# Designing a minibinder against a HAD family phosphatase

Target sequence: MKFADLKGYIFDLDGTLLASTGLWYGIYRKALARFGIEMPDDYVAHVNHLDISRGTAYTAERFGLSCGAEGVAKVWREYAGDAYASAIEMTPHAKELLSALSARGKKLGIATALDEDLARACLTRHGVWELFPVFVSVGDVGKDKSAPDVYLTAAARLGLLPSECAVVEDGAVGAETAKKAGFFSAGVTDPYSGADPALMRRVCDRLESDLGGYLADFE

Starting binder sequence: MRRRDDDDRLRRLFPDPADYAYTKFLFDNGIFDPEPFAAVLERLRDQGASEDELLAFAELYFRAFRR

Backbone model:
Amino acid sequence: MKFADLKGYIFDLDGTLLASTGLWYGIYRKALARFGIEMPDDYVAHVNHLDISRGTAYTAERFGLSCGAEGVAKVWREYAGDAYASAIEMTPHAKELLSALSARGKKLGIATALDEDLARACLTRHGVWELFPVFVSVGDVGKDKSAPDVYLTAAARLGLLPSECAVVEDGAVGAETAKKAGFFSAGVTDPYSGADPALMRRVCDRLESDLGGYLADFE
Amino acid sequence: MRRRDDDDRLRRLFPDPADYAYTKFLFDNGIFDPEPFAAVLERLRDQGASEDELLAFAELYFRAFRR
Repeated sequence: MKFADLKGYIFDLDGTLLASTGLWYGIYRKALARFGIEMPDDYVAHVNHLDISRGTAYTAERFGLSCGAEGVAKVWREYAGDAYASAIEMTPHAKELLSALSARGKKLGIATALDEDLARACLTRHGVWELFPVFVSVGDVGKDKSAPDVYLTAAARLGLLPSECAVVEDGAVGAETAKKAGFFSAGVTDPYSGADPALMRRVCDRLESDLGGYLADFE
Repeated sequence: MRRRDDDDRLRRLFPDPADYAYTKFLFDNGIFDPEPFAAVLERLRDQGASEDELLAFAELYFRAFRR
């Protein structure tokens, strides 16, 4: 089935709708540096599909940090808190794609590792929060994006089957999980996500360099 | 209470493994809202499910919901 023919579209946020992965890259680097750690090349790939709670726990455990997940989370919140409220922009063509989908009566949902308060602040500032009757975080379902629960919950709340929905993702773990669960897996590249483009091409039904590639289906 | 033969009946109604897995996810997580239920019924209808098969699904849904 073609992307444009689906009934529902379930979007990731960081790296997909929000141009925020460079910020998180910087937050990870700064936080590790405060603990005396040079960020490993594989670090972002391990944490970018986890919610803040799980990502901070992974970090504390991997590096044996005595401050624990809570101490890592405090540093992350220090750097991230105002950025979502005031500075983070939407990715190229994100608002245009959402407008095109909404104008055609398509159902929109969010499935994200991002905490709801951060997401709501950012999306409200961009005037698009009200386009999403469905918001599901990995925290809400208690499972990361290696399990399909966040996507299946979003589809259920939209009143749709997985086969009637696209999942739009910049991360390979989430994109593969969605495809295996029966969704159209719509990938988009992001320079900071850590996702190997060759892997993304293998696991996604379609891969675009930005959301403009999907927007083109509606011209 | 969910029985083994109820699960076997559900599996037989959905030859597509993804449709079965999604519907089982709904039941296992107590998601009985009418909207996803209607979507599942429409899918069964589109696959050519008989009236008896649609009623069998509705019976499974009702039994799971009442528990």

The target is a HAD family phosphatase from Eubacteriales, possibly a single domain of it. The site runs from a helix bearing Asp149, Leu152, Thr153, Ala155 and Ala156, through the loop Gly159, Leu160 and Leu161, to Pro162, with Lys107 on a nearby strand.

The binder has 67 residues. From its second helix, Tyr22 lies against target Ala156, Leu161 and Pro162 and hydrogen bonds to the Leu160 backbone, while Phe25 covers target Asp149 and Leu152. From its third helix, Pro36 meets target Ala156, and Ala39 and Arg43 rest on target Leu161.

Every structure and binding verdict here comes from computation, not measurement. Each variant is built on, and compared with, the best design so far, called the template.

## The binder's second and third helices

What happens when the starting binder takes Phe25Leu and Pro36Val?

Prediction: The variant ranks far worse. Phe25 lays a broad ring over target Asp149 and Leu152, and Pro36 touches target Ala156. Leucine may cover too little of that helix, but the variant has no reliable modelled position, and neither mutation is tested alone.

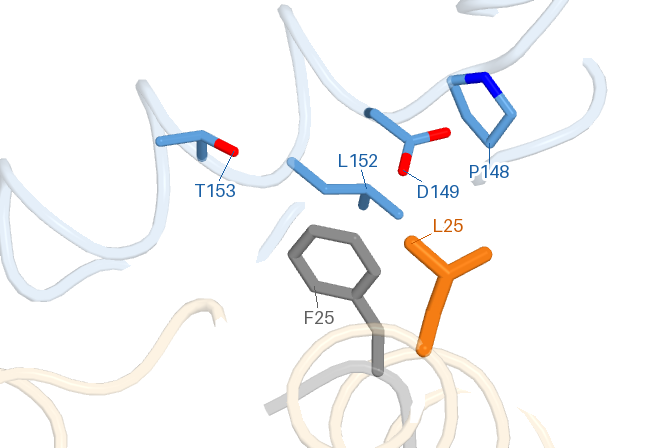
Phe25Leu beside target Asp149, Leu152 and Thr153, with the old side chain gray, the new one orange and target residues blue. Here and below, any dashes link polar atoms that lie close in one sampled model; only those that persist from model to model count as bonds in the text.

How does the binder fare with Phe25Met and, in the following loop, Ile31Phe?

Prediction: Predicted affinity falls sharply, and no convincing complex forms. Flexible methionine replaces the ring on target Leu152, while a bulky ring arrives where Ile31 only grazes target Ala156. Either could spoil the fit.

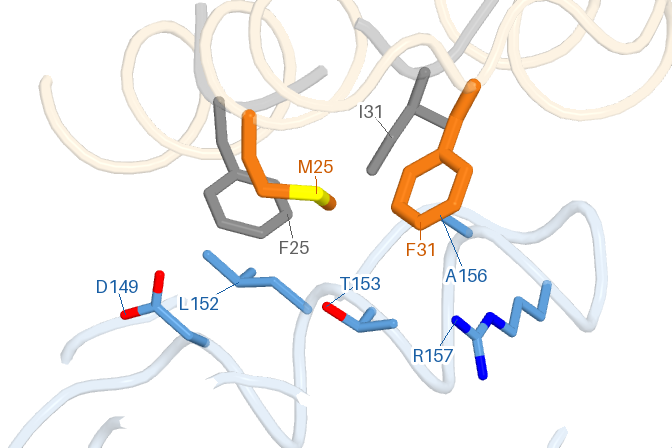
Phe25Met and Ile31Phe near target Asp149, Leu152, Thr153 and Ala156.

What do Ala18Pro, Phe25Tyr, Glu35Tyr and Ala39Leu do together?

Prediction: They are expected to reduce affinity greatly. In the template, Ala18 and Glu35 only skim the target, while Phe25 and Ala39 meet target Leu152 and Leu161, respectively. Proline could disturb the second helix, or the larger side chains could crowd the interface, but the variant's placement is too uncertain to tell.

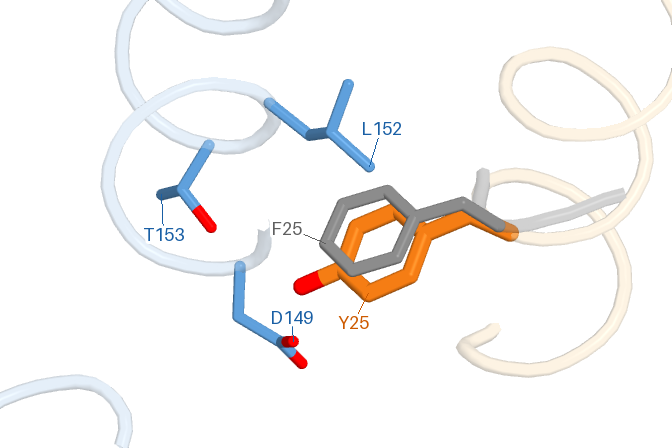
Phe25Tyr, with the variant laid onto the template's pose, near target Asp149, Leu152 and Thr153.

What follows from Tyr22Val, Phe25Ile, Pro36Tyr and Ala39Tyr?

Prediction: This variant is predicted to bind worse, and it sits differently on the target. Val22 keeps target Ala156 and Leu161 but loses Pro162 and the backbone hydrogen bond. Ile25 leaves target Asp149 and Leu152 for Pro162. Tyr36 still meets target Ala156, while Tyr39 makes only glancing contact. The new rings on the third helix apparently cannot make up for those removed from the second.

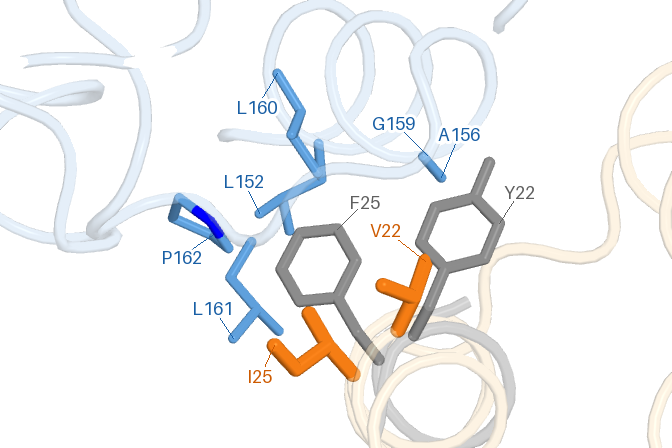
Tyr22Val and Phe25Ile, with the old binder laid onto the new pose, near target Leu152, Ala156, Leu161 and Pro162.

## Around target Ala156 and the adjoining loop

How do Asp5Glu, Pro36Leu, Arg43His and Arg67Gln affect the design?

Prediction: It ranks better and becomes the template, with all four mutations carried forward. Where proline meets only target Ala156, Leu36 also reaches Gly159 and Leu160. His43 keeps arginine's contact with target Leu161, Ala39 eases away from that residue, and positions 5 and 67 stay off the interface. Leucine's longer nonpolar reach is a plausible cause, though it is not isolated. In this template, binder Ile31 also rests on target Ala156.

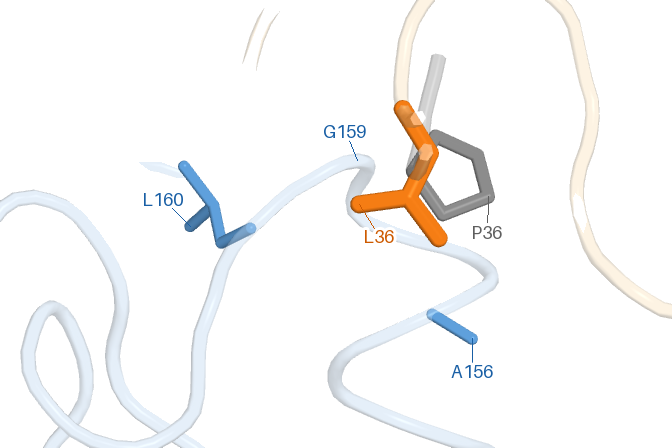
Pro36Leu beside target Ala156, Gly159 and Leu160.

What is the effect of Tyr22Met with Ala39Gly?

Prediction: Predicted affinity falls steeply. The template's Tyr22 nestles among target Leu152, Ala156, Leu161 and Pro162, hydrogen bonding to the backbone of Ala156 and Leu160. The variant finds no dependable position. Methionine may fill this hollow less well than a flat ring, and glycine may loosen the third helix.

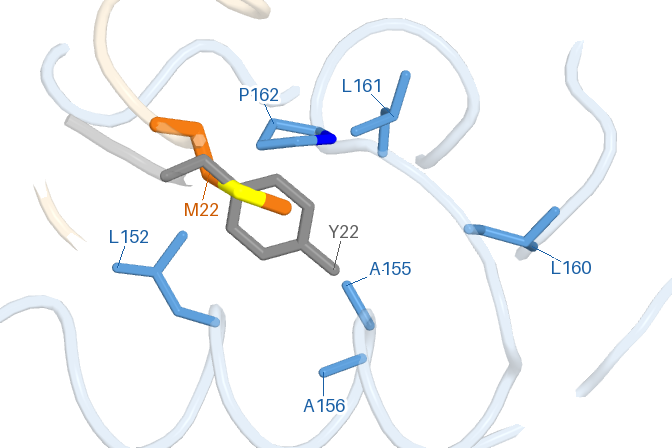
Tyr22Met among target Leu152, Ala156, Leu161 and Pro162.

Where do Ile31Thr and Leu36Phe leave the binder?

Prediction: It ranks far worse, with no trustworthy arrangement on the target. Both original side chains lie on target Ala156, whose small methyl group allows a close approach. Threonine offers less nonpolar surface there, and phenylalanine may be too bulky for leucine's place along the loop.

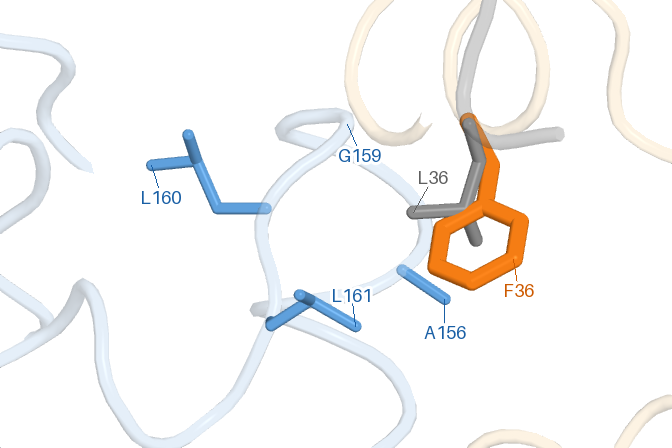
Leu36Phe beside target Ala156, Gly159, Leu160 and Leu161.

What if the template takes Tyr22Phe and Gln47Asn?

Prediction: The pair is expected to reduce affinity. Phe22 keeps the ring contacts with target Leu152, Ala156, Leu161 and Pro162, but has no hydroxyl to bond with the backbone. That loss may matter in this template, although an indirect effect from position 47, which lies off the interface, is also possible.

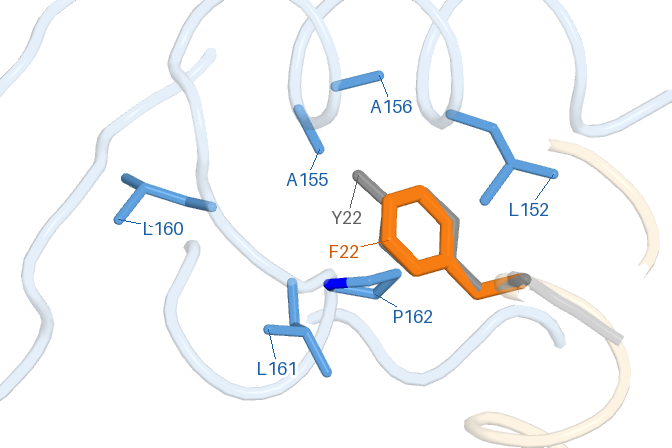
Tyr22Phe among target Leu152, Ala156, Leu160, Leu161 and Pro162.

How does a variant with Tyr22Leu and Ala39Asn compare?

Prediction: It is predicted to bind far worse and cannot be placed reliably. Leucine is nonpolar but lacks both the ring and the hydroxyl that Tyr22 presents to the hollow. Asparagine, replacing an alanine that brushes target Gly159 and Leu161, is less suited to a helix and may add to the loss.

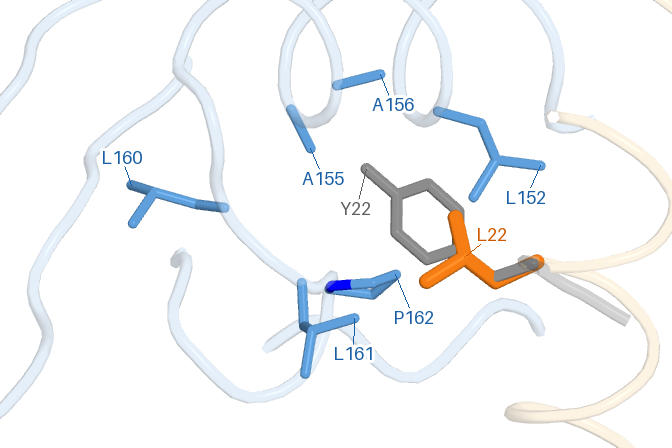
Tyr22Leu among target Leu152, Ala156, Leu161 and Pro162.

What comes of combining Ala18Gln, Tyr22Lys, Ala39Gly and His43Arg?

Prediction: The combination ranks far worse, and its position is unresolved. Lysine would put a charge where the tyrosine ring meets target leucines and proline, which is probably costly. The changes at binder 18, near target Ala181 and Gly182, and at 39 and 43, near target Leu161, may also contribute.

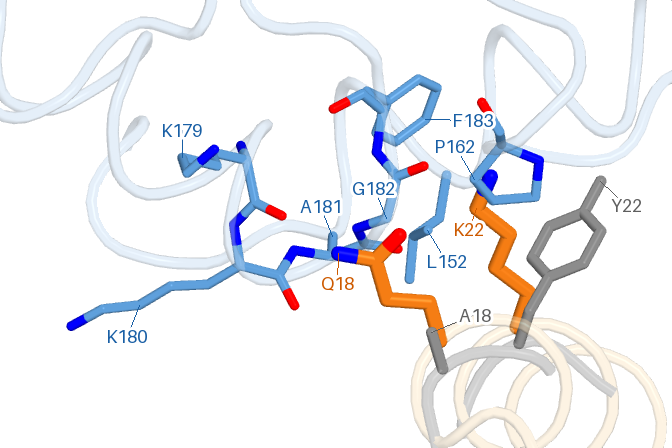
Tyr22Lys and Ala18Gln, with the variant laid onto the template's pose, near target Leu152, Pro162, Ala181 and Gly182.

## The outer helices and the edge at target Gly159

What do Arg2Ile, near the binder's amino terminus, and Leu55Arg, in its fourth helix, bring?

Prediction: Predicted affinity falls. Neither position has a lasting contact with the target before or after, so the contacts do not explain the result.

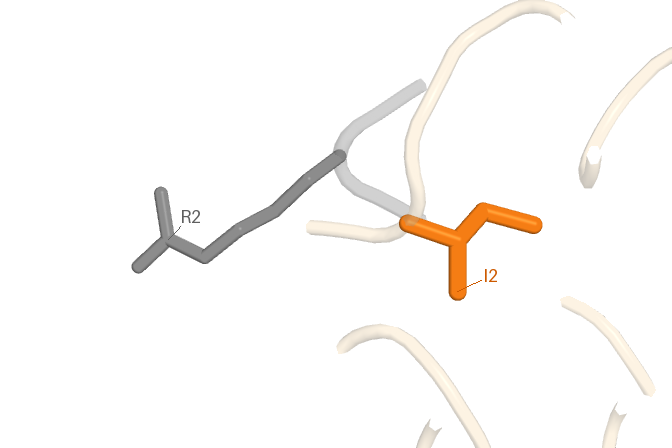
Arg2Ile, with no target residue close enough to draw.

How does the binder respond to Ala39Thr and Ala64Tyr?

Prediction: These mutations are expected to enhance affinity, and both enter the template. Ala39 only brushes the target loop, whereas Thr39 hydrogen bonds to the Gly159 backbone. Loops often leave backbone groups free for a short polar side chain, so this bond may explain the gain. Tyr64, in the fourth helix, stays clear of the target but could help indirectly.

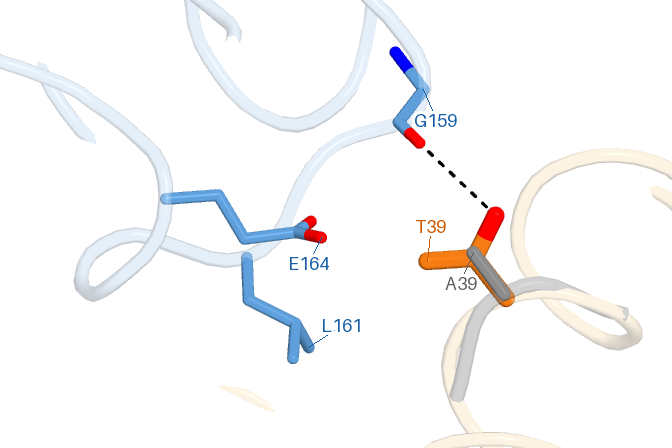
Ala39Thr beside target Gly159, Leu161 and Glu164.

## The hollow between target Leu152 and Pro162

What happens with Tyr22Phe and Leu26Ala, a helical turn apart?

Prediction: The variant is predicted to bind better and becomes the template. Phe22 gives up the backbone hydrogen bonds, keeps the ring contacts and adds target Ala155. Position 26 loses a faint touch on target Ala156, and binder Glu35 now settles against target Gly159.

Tyr22Phe also appears in the earlier variant with Gln47Asn, which ranks worse, so context matters. A smaller neighbor at 26 may let the ring seat more closely, but Thr39 and Tyr64 are also new since that comparison.

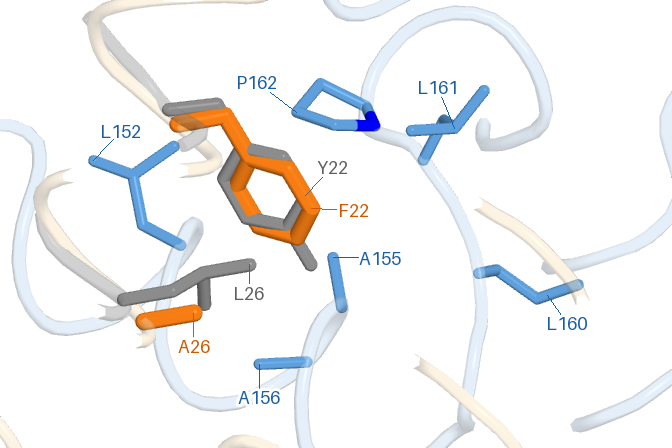
Tyr22Phe and Leu26Ala near target Leu152, Ala155, Ala156, Leu161 and Pro162.

What is the result of Phe22Ala with Ile31Leu?

Prediction: Predicted affinity falls a long way. Ala22 reaches only target Pro162, losing Leu152, Ala155, Ala156 and Leu161. Leu31 preserves isoleucine's contacts with target Thr153 and Ala156, so the emptied hollow is the likelier cause. A new contact between binder Val40 and target Leu161 does not compensate.

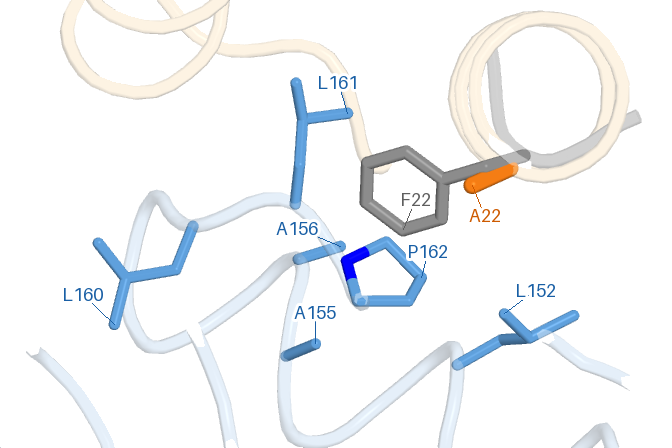
Phe22Ala among target Leu152, Ala155, Ala156, Leu161 and Pro162.

## The binder's surface around the site

What do Asn29Glu and Ala56Glu, in the second and fourth helices, do?

Prediction: The variant ranks about the same, and the template is retained. Neither position engages the target in either form, which may be why the added negative charge is tolerated.

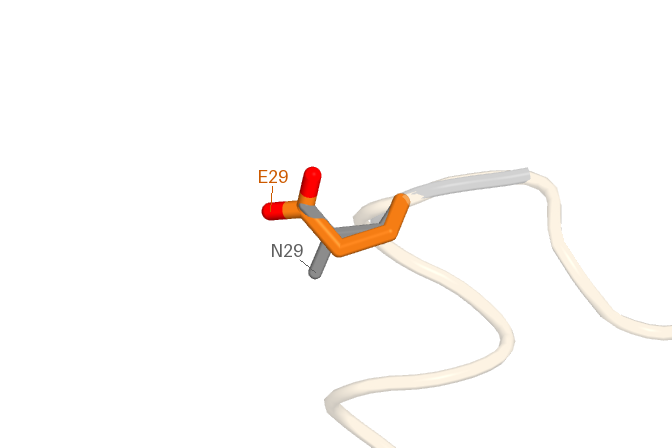
Asn29Glu, with no target residue near enough to show.

How do Arg4Pro and Glu42Arg, in the first and third helices, fare?

Prediction: Predicted affinity is essentially unchanged, and neither mutation is kept. Position 4 remains off the interface. Glu42 has no steady target partner, while Arg42 comes near the like charge of target Lys7, with no evident net penalty.

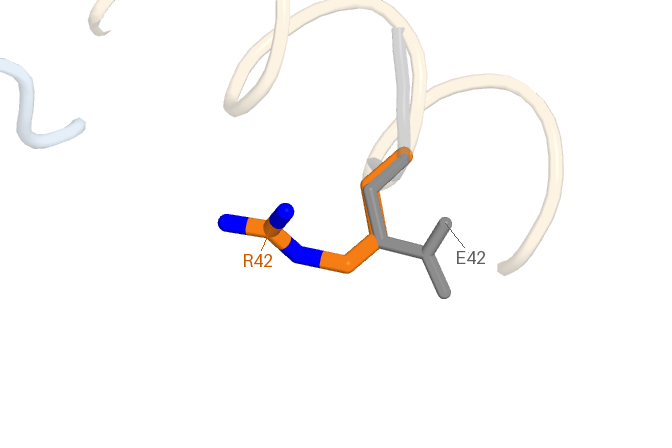
Glu42Arg, shown without target residues.

## From the target helix across to Lys107

What follows from Phe22Leu, Phe25Arg, Ile31Leu and Glu35Gly?

Prediction: They are expected to reduce affinity severely, and no credible complex emerges. Both rings flanking target Leu152 disappear, as does the carboxylate with which the template's Glu35 forms a salt bridge to target Lys107. The individual costs cannot be separated.

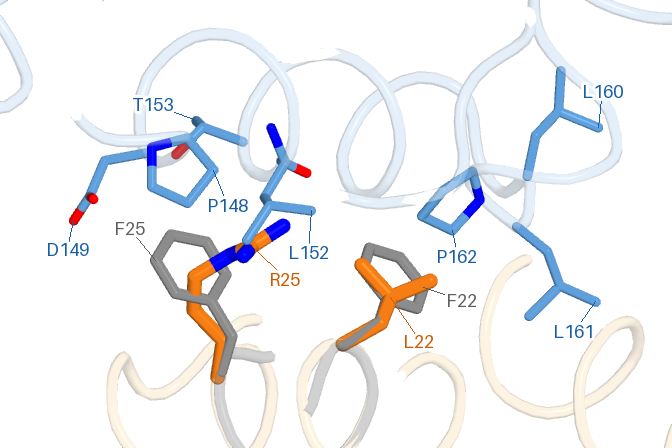
Phe22Leu and Phe25Arg, with the variant laid onto the template's pose, near target Asp149, Leu152, Leu161 and Pro162.

How does the design do with Phe22Tyr, Phe25Ala, Ile31Asp and Glu35Asn?

Prediction: It ranks far worse, with no well-defined placement. Tyrosine serves at 22 in earlier templates, so the other mutations are stronger suspects. Ala25 removes the ring from target Leu152, Asp31 puts a charge where isoleucine covers target Thr153 and Ala156, and neutral Asn35 cannot form the salt bridge with target Lys107.

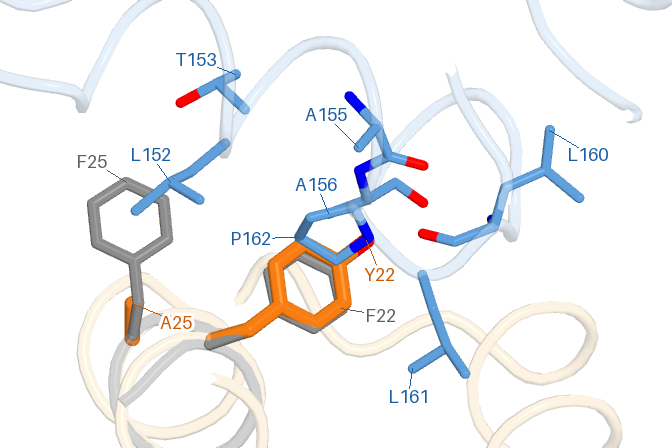
Phe22Tyr and Phe25Ala, with the variant laid onto the template's pose, near target Leu152, Thr153, Ala156 and Pro162.

## The whole interface

The best design overall carries Asp5Glu, Tyr22Phe, Leu26Ala, Pro36Leu, Ala39Thr, Arg43His, Ala64Tyr and Arg67Gln. It ranks far better than the starting binder, and its interface is predicted with confidence.

Final binder sequence: MRRREDDDRLRRLFPDPADYAFTKFAFDNGIFDPELFATVLEHLRDQGASEDELLAFAELYFRYFRQ

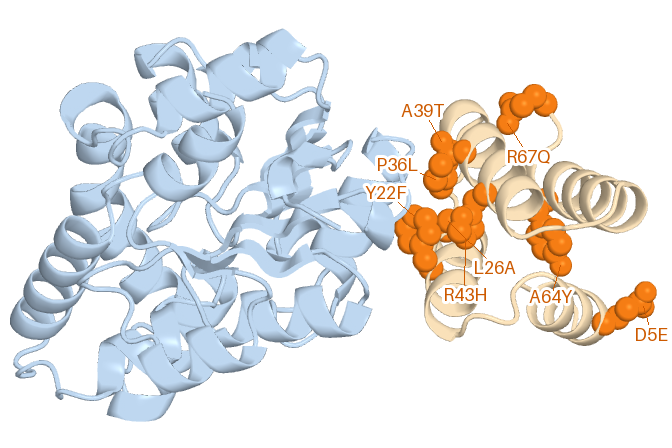
The final complex, with the target pale blue, the binder pale orange and side chains that differ from the start as orange spheres.

The predictions favor a binder that covers this target's helix and loop with closely fitting nonpolar side chains. Binder position 22 calls for an aromatic ring among target Leu152, Ala156, Leu161 and Pro162, either tyrosine or, alongside Ala26 in the best design, phenylalanine. Phe25 is favored over target Asp149 and Leu152, since every variant replacing it ranks lower, though always with other mutations present. Aliphatic Ile31 and Leu36 close around target Ala156, with the leucine extending along the loop.

At the edge, the favored design uses polar side chains with specific partners: Glu35 pairs with target Lys107, Thr39 bonds to the backbone of target Gly159, and His43 rests on target Leu161. The predictions argue against small, aliphatic or charged residues at 22 and 25. More tentatively, they also argue against polar residues at 31, bulky rings at 31 or 36, and glycine in the third helix.